Client: The surface this nanobody covers is a short, leucine-rich helix and the loops nearby, on an FAD-binding FR-type domain-containing protein from Flexivirga.

The target sequence, possibly a single domain, is MTADAQTTLSVTVEPQGLLSRLGAQPVVRVDSREHPARWGEPVTLAVQPGDHRAKAFYRYRGSKREIAPAGRTIAVGAGEHVRLVARVDGDDGAPTLRRV

The starting nanobody is QVQLQESGGGLVQPGGSLRLSCAASGLTSDFTITSWYRQAPGKERELVATTTSEGDFTQYADSVKGRFTISRDNAKNTVSLQMNSLKPEDTAVYYCNLFELYNNRLKQYWGQGTQVTVSS

Co-folded model of the target and the binder:
Amino acid sequence: MTADAQTTLSVTVEPQGLLSRLGAQPVVRVDSREHPARWGEPVTLAVQPGDHRAKAFYRYRGSKREIAPAGRTIAVGAGEHVRLVARVDGDDGAPTLRRV
Amino acid sequence: QVQLQESGGGLVQPGGSLRLSCAASGLTSDFTITSWYRQAPGKERELVATTTSEGDFTQYADSVKGRFTISRDNAKNTVSLQMNSLKPEDTAVYYCNLFELYNNRLKQYWGQGTQVTVSS
């Protein structure tokens, strides 16, 4: 029997109308490591099974400020492929990081 | 509650200058993203210029580069748009837009708009 043993966590930062046009770059952080992102393109990482801290935010080049950060802890099982989507809800401005 | 007040619009001849101001009141945040948009009759609203309250990013539409300058006065919570070498195609209602980052939430506010008319 052959099984796919790769365990992955994928984060996509969804393009948001005005925010995506204001020049900030999307960033994904998993377990203290930052990964530059492109709007609408998943950042896919091989991870160990267990709990992982995932965070998505926007940042201007050269700035330390995290804009609209959304973070959560997510459990990823052995051989599981977990997919998260980051977005900002326009009406209340709350950033979200949802499992899909 | 954040309120935005634009001023400085008016009628000017081609080649002239105007300075728009957007004064924000009720801010509780140490970080904002402020933009000017404009909308001409029959056209879609378009981004003109953007700046951040930290001053580490500024952006202009190609059609205004070299003629318009966005600037900020953080002590007065005011963002200005200096518009030089004005052309008839710059005629539009100009709107101030502000994103405020507060308690990890992003809130958006719009001003009421100020009319700029470039005409002989």
């Amino acid at each position: 029997m052959t099984a796919d043993a790769q365990t992955t966590l994928s984060v996509t930062v969804e393009p948001q109308g005005l925010l995506s046009r204001l020049g900030a770059q999307p960033v994904v952080r998993v377990d203290s490591r930052e990964h530059p992102a492109r709007w609408g393109e998943p950042v896919t990482l091989a991870v160990q099974p267990g709990d992982h801290r995932a965070k998505a935010f926007y940042r201007y080049r050269g700035s330390k400020r995290e804009i609209a950060p959304a973070g959560r802890t997510i459990a990823v099982g052995a051989g599981e492929h977990v997919r998260l989507v980051a977005r900002v809800d326009g009406d209340d401005g709350a950033p979200t990081l949802r499992r899909v | 509650q954040v309120q935005l007040q634009e001023s400085g619009g008016g009628l000017v001849q081609p080649g002239g200058s105007l300075r728009l101001s957007c004064a924000a009141s009720g801010l509780t945040s140490d970080f904002t993203i402020t933009s000017w948009y404009r909308q001409a009759p029959g056209k879609e609203r378009e981004l003109v210029a953007t700046t951040t309250s930290e001053g580490d990013f500024t952006q202009y539409a190609d059609s205004v580069k070299g003629r318009f300058t966005i600037s900020r006065d953080n002590a007065k919570n005011t963002v200005s748009l200096q518009m030089n070498s004005l052309k008839p195609e710059d005629t539009a209602v100009y709107y101030c837009n502000l994103f405020e980052l507060y308690n990890n939430r992003l809130k958006q506010y719009w001003g009421q708009g100020t009319q700029v008319t470039v005409s002989s």

How do they meet?

Consultant: All structures and binding effects here are inferred by computation, not observed. The nanobody's framework and CDR3 cover the target's helix at Leu18, Leu19 and Leu22, while its CDRs reach the loops around Tyr60, Arg65 and Gly93. Numbering is sequential along each chain, with no antibody scheme. Each design is compared with the baseline, the best so far.

Client: What happens with isoleucine in place of Thr32 and serine in place of Gln108?

Consultant: The pair comes out far behind in the prediction. Thr32 in CDR1 has no stable contact, and Gln108 in CDR3 only grazes the target's Leu18. The variant has no reliable pose, and such light contacts do not explain why.

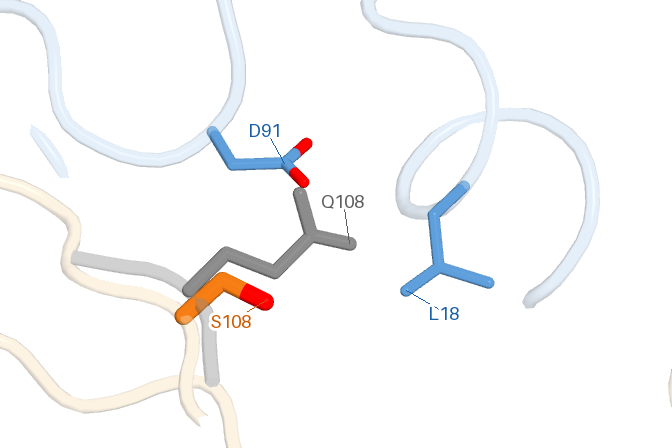
Serine in place of Gln108 near the target's Leu18 and Asp91, with the old side chain gray, the new one orange and target residues blue. Each close-up shows one of several predicted models, with close polar atoms joined by dashes; the description keeps to bonds found in a majority of the models.

Client: And alanine in place of Phe57 with lysine in place of Gln59, both in CDR2?

Consultant: Predicted binding is about level, so the baseline stays. Alanine gives up the ring's contact with the target's Gly23 but still meets Tyr60, and lysine skims the helix end as glutamine does. The large ring seems dispensable here, though new contacts elsewhere may compensate.

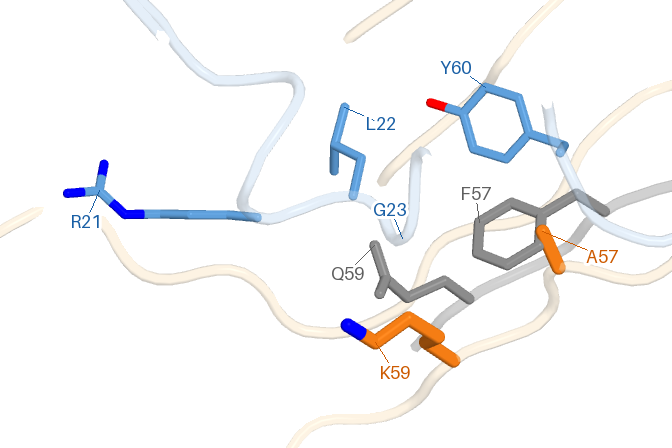
Alanine in place of Phe57 and lysine in place of Gln59, by the target's Arg21, Leu22, Gly23 and Tyr60.

Client: How about proline in place of Phe31 and leucine in place of Gln59?

Consultant: They are predicted to impair binding severely. Phe31 in CDR1 lies against the target's Arg65 and Ile67, whereas Gln59 hardly makes contact. No trustworthy pose emerges. Proline removes a ring and constrains the backbone, making it the likelier but unproven cause.

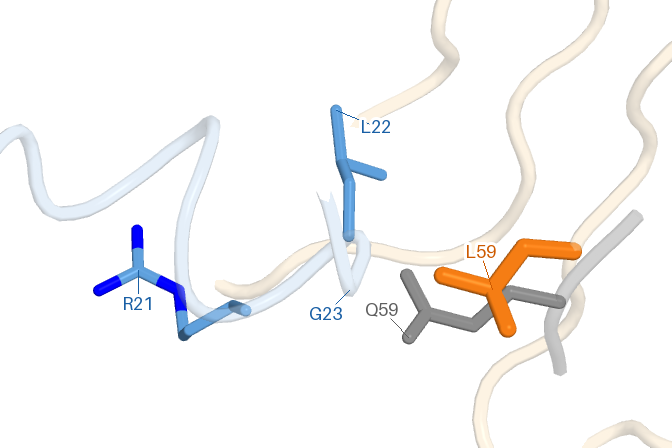
Leucine in place of Gln59, near the target's Arg21, Leu22 and Gly23.

Client: What of tryptophan in place of Glu54 and glutamate in place of Leu106?

Consultant: This design falls far behind in the prediction, with no dependable pose. Glu54 in CDR2 forms a salt bridge with the target's Arg65, and Leu106 in CDR3 nestles against Leu19, Ile67 and Ala68. Removing a paired charge or putting one among nonpolar groups could each be costly.

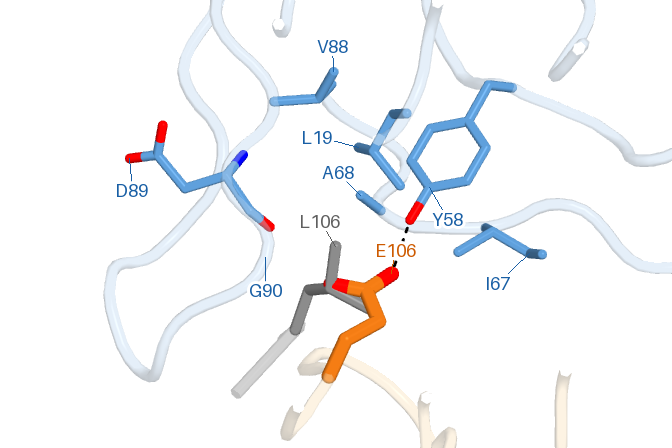
Glutamate in place of Leu106, amid target residues including Leu19, Ile67, Ala68 and Val88.

Client: Suppose we have tryptophan in place of Asp30 and valine in place of Ser35, in CDR1?

Consultant: The prediction puts that behind. Asp30 also pairs with the target's Arg65, a salt bridge tryptophan cannot make, and Ser35 just brushes Leu22. The variant's pose is uncertain, so the lost charge is only a suspect.

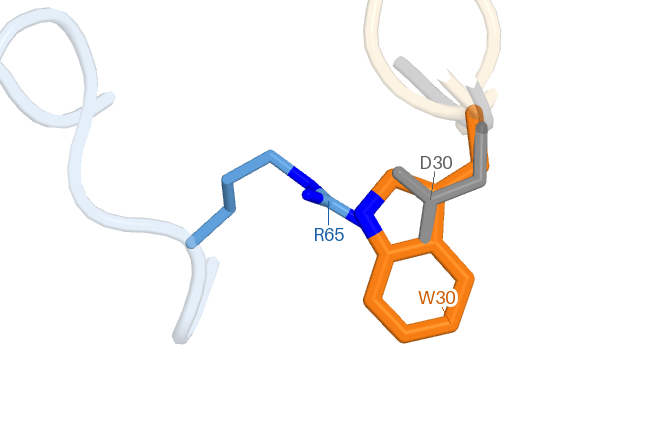
Tryptophan in place of Asp30 by the target's Arg65, with the variant laid onto the earlier design's pose.

Client: What about isoleucine in place of Thr32 and valine in place of Thr52?

Consultant: These are predicted to improve binding, and both enter the baseline. Position 32 still has no lasting contact. Valine in CDR2 rests on the target's Tyr60 as threonine does, with a methyl replacing the hydroxyl, which may suit the ring better. The binder's Phe31 gains Tyr60, and its Asp56 trades a hydrogen bond to the target's Ser63 for a backbone hydrogen bond and salt bridge with Arg61. Neither mutation is isolated, but tolerance of Ile32 casts suspicion on the earlier Ser108.

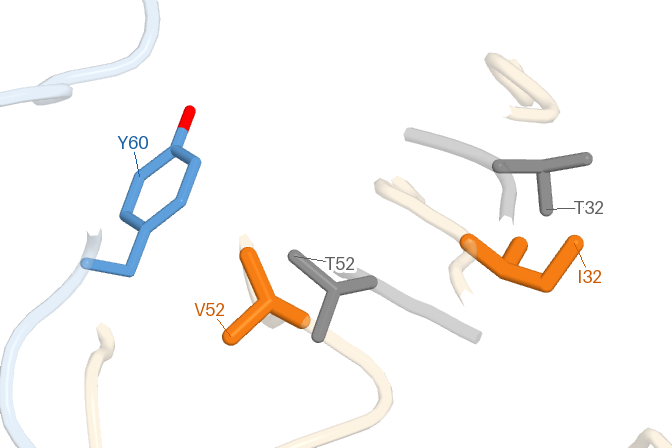
Valine in place of Thr52 and isoleucine in place of Thr32, with the target's Tyr60.

Client: Where does alanine in place of Ile33 with glycine in place of Arg105 land?

Consultant: Far behind the new baseline, in the prediction. Ile33 in CDR1 presses on the target's Tyr60, which alanine scarcely reaches. Glycine in CDR3 loses arginine's light touch on Asp92, Gly93 and Ala94, and neighboring contacts with the target's Arg65 and Pro69 vanish. Thinner packing and a looser loop may both contribute.

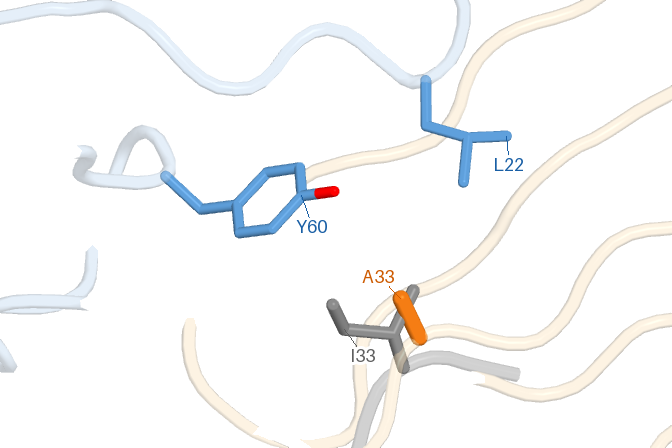
Alanine in place of Ile33, beside the target's Leu22 and Tyr60.

Client: And glycine in place of Asp30 with asparagine in place of Asp56?

Consultant: A large impairment of binding is predicted, and no convincing pose is found. The mutations remove two salt bridges, Asp30's with the target's Arg65 and, in CDR2, Asp56's with Arg61. Asparagine keeps aspartate's shape without its charge, so charge plausibly matters, though the effects cannot be separated.

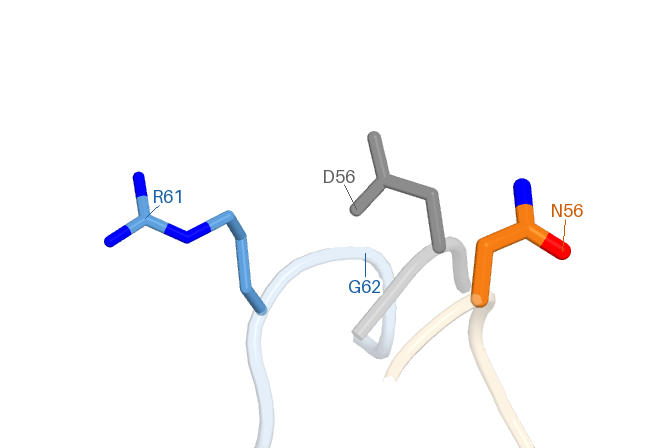
Asparagine in place of Asp56, near the target's Arg61 and Gly62.

Client: How do asparagine in place of Gly55 and isoleucine in place of Arg105 fare?

Consultant: They come out behind in the prediction. Where glycine in CDR2 only skirts the target's loop, asparagine hydrogen-bonds to the Arg61 backbone. Yet the binder's Asp56 loses its salt bridge and backbone-to-backbone bond with that arginine, and Ile105 holds no contact. The new bond may displace more useful ones.

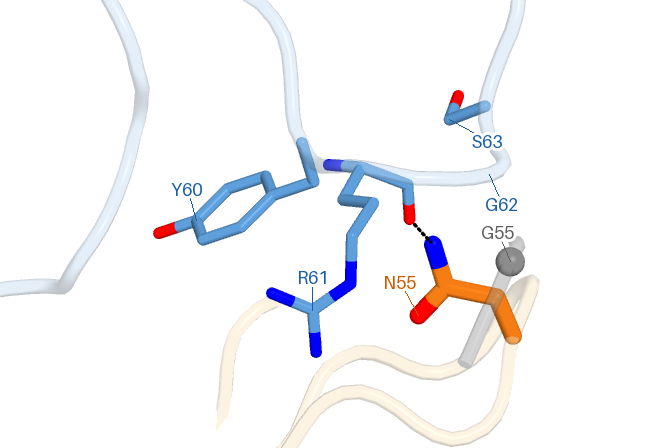
Asparagine in place of Gly55, along the target's Tyr60, Arg61, Gly62 and Ser63.

Client: What comes of threonine in place of Asp56 and leucine in place of Phe99?

Consultant: The combination is predicted to impair binding. Threonine sits against the target's Gly62 and forfeits aspartate's bonds to Arg61. In CDR3, Phe99 spans the target's Leu18 and Leu22, while leucine reaches only Leu18. Either loss could account for the result.

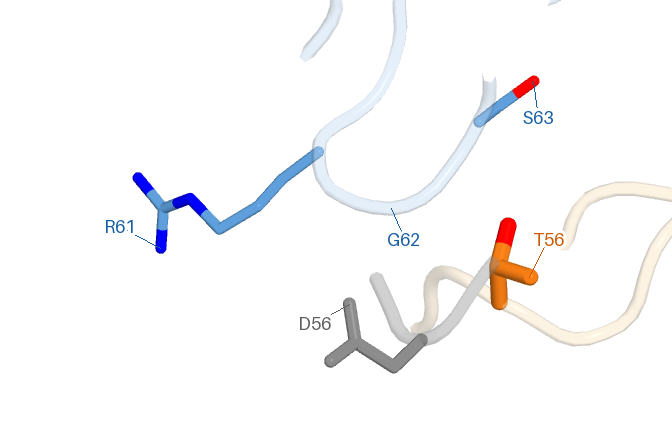
Threonine in place of Asp56, by the target's Arg61, Gly62 and Ser63.

Client: And arginine in place of Thr28 with isoleucine in place of Phe99?

Consultant: This design comes out ahead in the prediction, and both mutations join the baseline. Position 28 in CDR1 makes no persistent contact before or after. Isoleucine retains both Leu18 and Leu22 on the target, suggesting that shape matters more than aromaticity. The binder's Ile33 gains Leu22, and its Asn104 gains Pro95 and a hydrogen bond to the Pro69 backbone, though its Leu101 leaves Arg65. Credit cannot be assigned to one mutation.

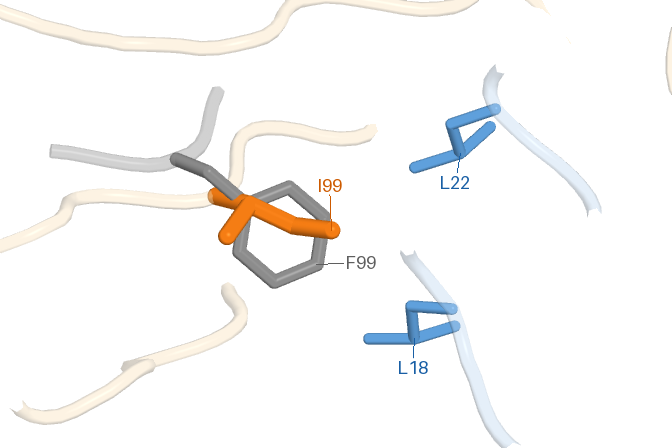
Isoleucine in place of Phe99, with the target's Leu18 and Leu22.

Client: What about asparagine in place of Ile33 and lysine in place of Leu101?

Consultant: Binding is predicted to be greatly impaired, and the pose becomes unreliable. Ile33 bridges the target's Leu22 and Tyr60, and Leu101 in CDR3 leans on Ile67. Polar replacements probably suit these greasy surfaces poorly.

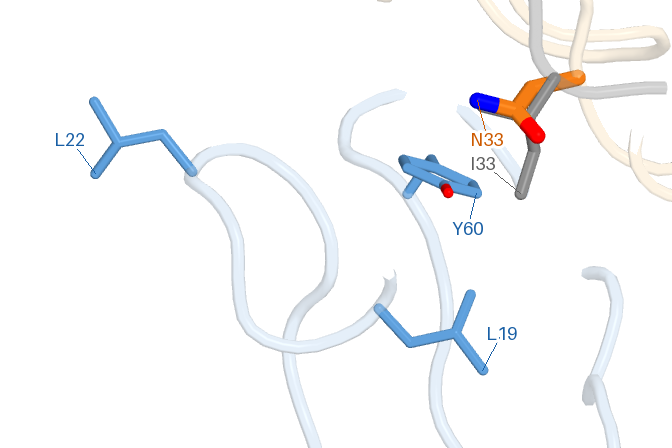
Asparagine in place of Ile33, near the target's Leu19, Leu22 and Tyr60.

Client: How does isoleucine in place of Asp30 with histidine in place of Val52 do?

Consultant: The prediction leaves it far behind, without a credible pose. Isoleucine cannot form the salt bridge to the target's Arg65, and histidine may be too bulky where valine or threonine fits against Tyr60.

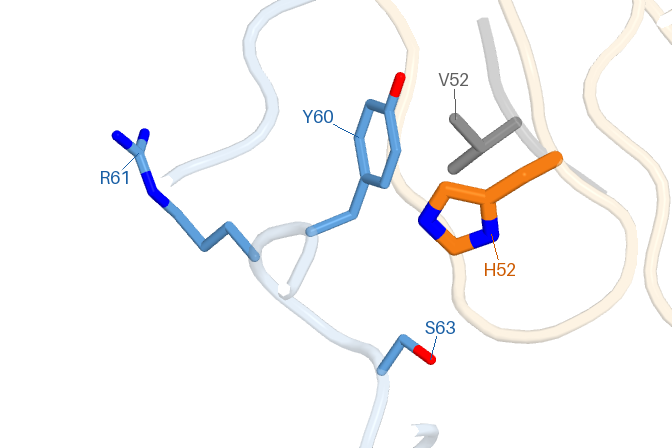
Histidine in place of Val52, near the target's Tyr60, Arg61 and Ser63.

Client: And glycine in place of Ser35 with isoleucine in place of Leu106?

Consultant: Together they are predicted to impair binding sharply. Glycine drops serine's faint contact with the target's Leu22, which the binder's Ile33 also loses. Isoleucine keeps leucine's packing on the target's Leu19 and Val88 and the backbone hydrogen bond to Asp92, but loses the one to Gly93. Branching near the backbone may disturb that pairing, or glycine may loosen the fold.

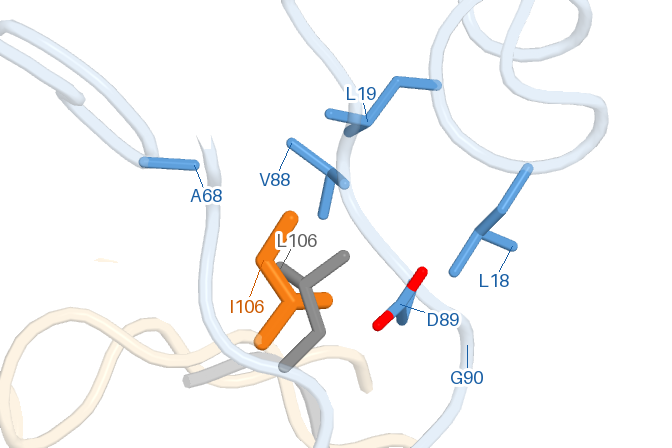
Isoleucine in place of Leu106, among target residues including Leu19, Ala68 and Val88.

Client: What happens with tyrosine in place of Leu101 and phenylalanine in place of Asn104, in CDR3?

Consultant: They come out behind in the prediction. Tyrosine extends leucine's contact from the target's Ile67 to Arg65 and Ala68, hydrogen-bonding to the latter's backbone. Phenylalanine lies on Pro69 but lacks asparagine's hydrogen bond there and its contact with Pro95. The binder's Leu106 also loses Val88 and its bond to Asp92, so the added bulk may unseat the loop.

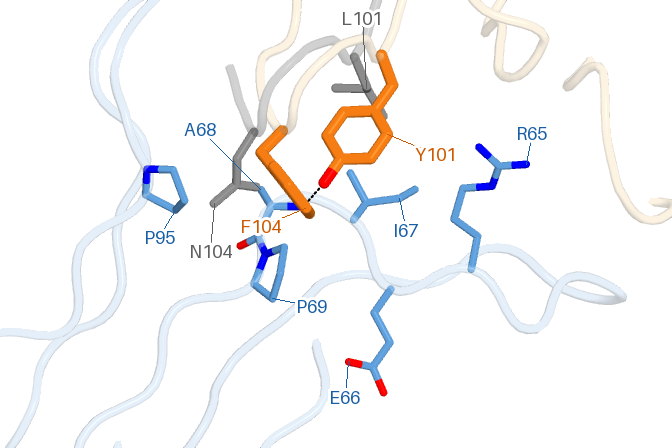
Tyrosine in place of Leu101 and phenylalanine in place of Asn104, by target residues including Arg65, Ile67, Ala68, Pro69 and Pro95.

Client: How about glutamate in place of Thr50 and leucine in place of Asp56, in CDR2?

Consultant: Predicted binding is heavily impaired. Glutamate exchanges threonine's packing on the target's Leu22 for a salt bridge with Arg21 and a hydrogen bond to Tyr60. Leucine abandons Arg61 and merely grazes Gly62, while the binder's Phe31 and Ile33 lose Tyr60 and Leu22, respectively. The new polar contacts apparently cannot repay these losses.

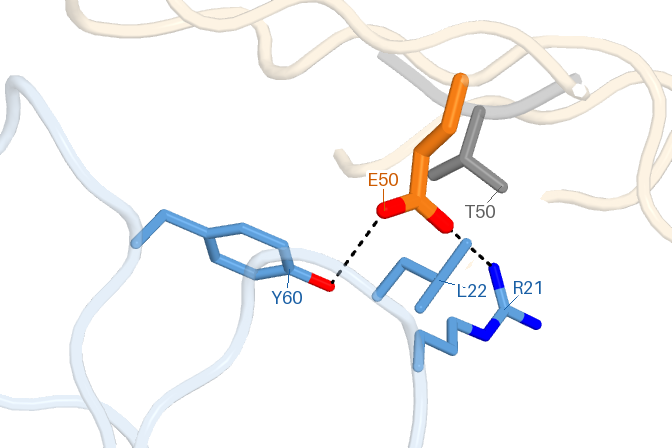
Glutamate in place of Thr50, beside the target's Arg21, Leu22 and Tyr60.

Client: And asparagine in place of Thr58 with serine in place of Asn104?

Consultant: That pair is predicted to impair binding. Position 58 in CDR2 loses a marginal contact with the target's Arg61. Serine only brushes Ala68, missing asparagine's hold on Pro69 and Pro95, and the binder's Leu106 loses Val88. As with phenylalanine at 104, the missing amide may matter.

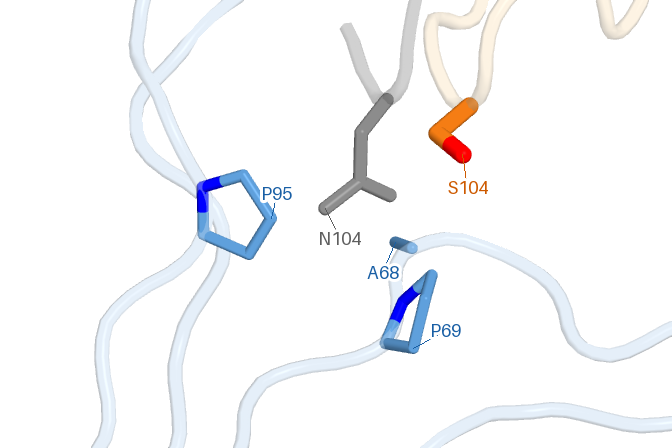
Serine in place of Asn104, near the target's Ala68, Pro69 and Pro95.

Client: Which design is best overall?

Consultant: The baseline carrying Arg28, Ile32, Val52 and Ile99. It comes out far ahead of the start in the prediction, with a confidently modelled interface.

Its sequence is QVQLQESGGGLVQPGGSLRLSCAASGLRSDFIITSWYRQAPGKERELVATTVSEGDFTQYADSVKGRFTISRDNAKNTVSLQMNSLKPEDTAVYYCNLIELYNNRLKQYWGQGTQVTVSS

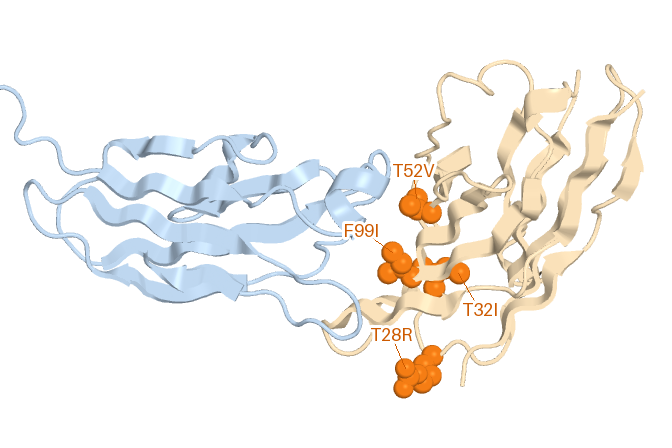
The whole final complex, with the target pale blue, the binder pale orange and side chains that differ from the start as orange spheres.

Client: So what does this target want from a binder?

Consultant: The predictions favor nonpolar side chains over its helix and nearby Tyr60, Ile67 and Val88: the binder's Phe31, Ile33, Val52, Ile99, Leu101 and Leu106. They favor acids facing its arginines, with Asp30 and Glu54 at Arg65 and Asp56 at Arg61. In CDR3 they favor Asn104's amide at Pro69 and backbone pairing between Leu106 and the target's Asp92 and Gly93, with Gln108 retained alongside.

Since mutations come in pairs, each preference is an inference. The designs argue against removing those acids, shrinking the nonpolar contacts or making them polar, and adding bulk or new bonds at the expense of the existing hold on the target's loops.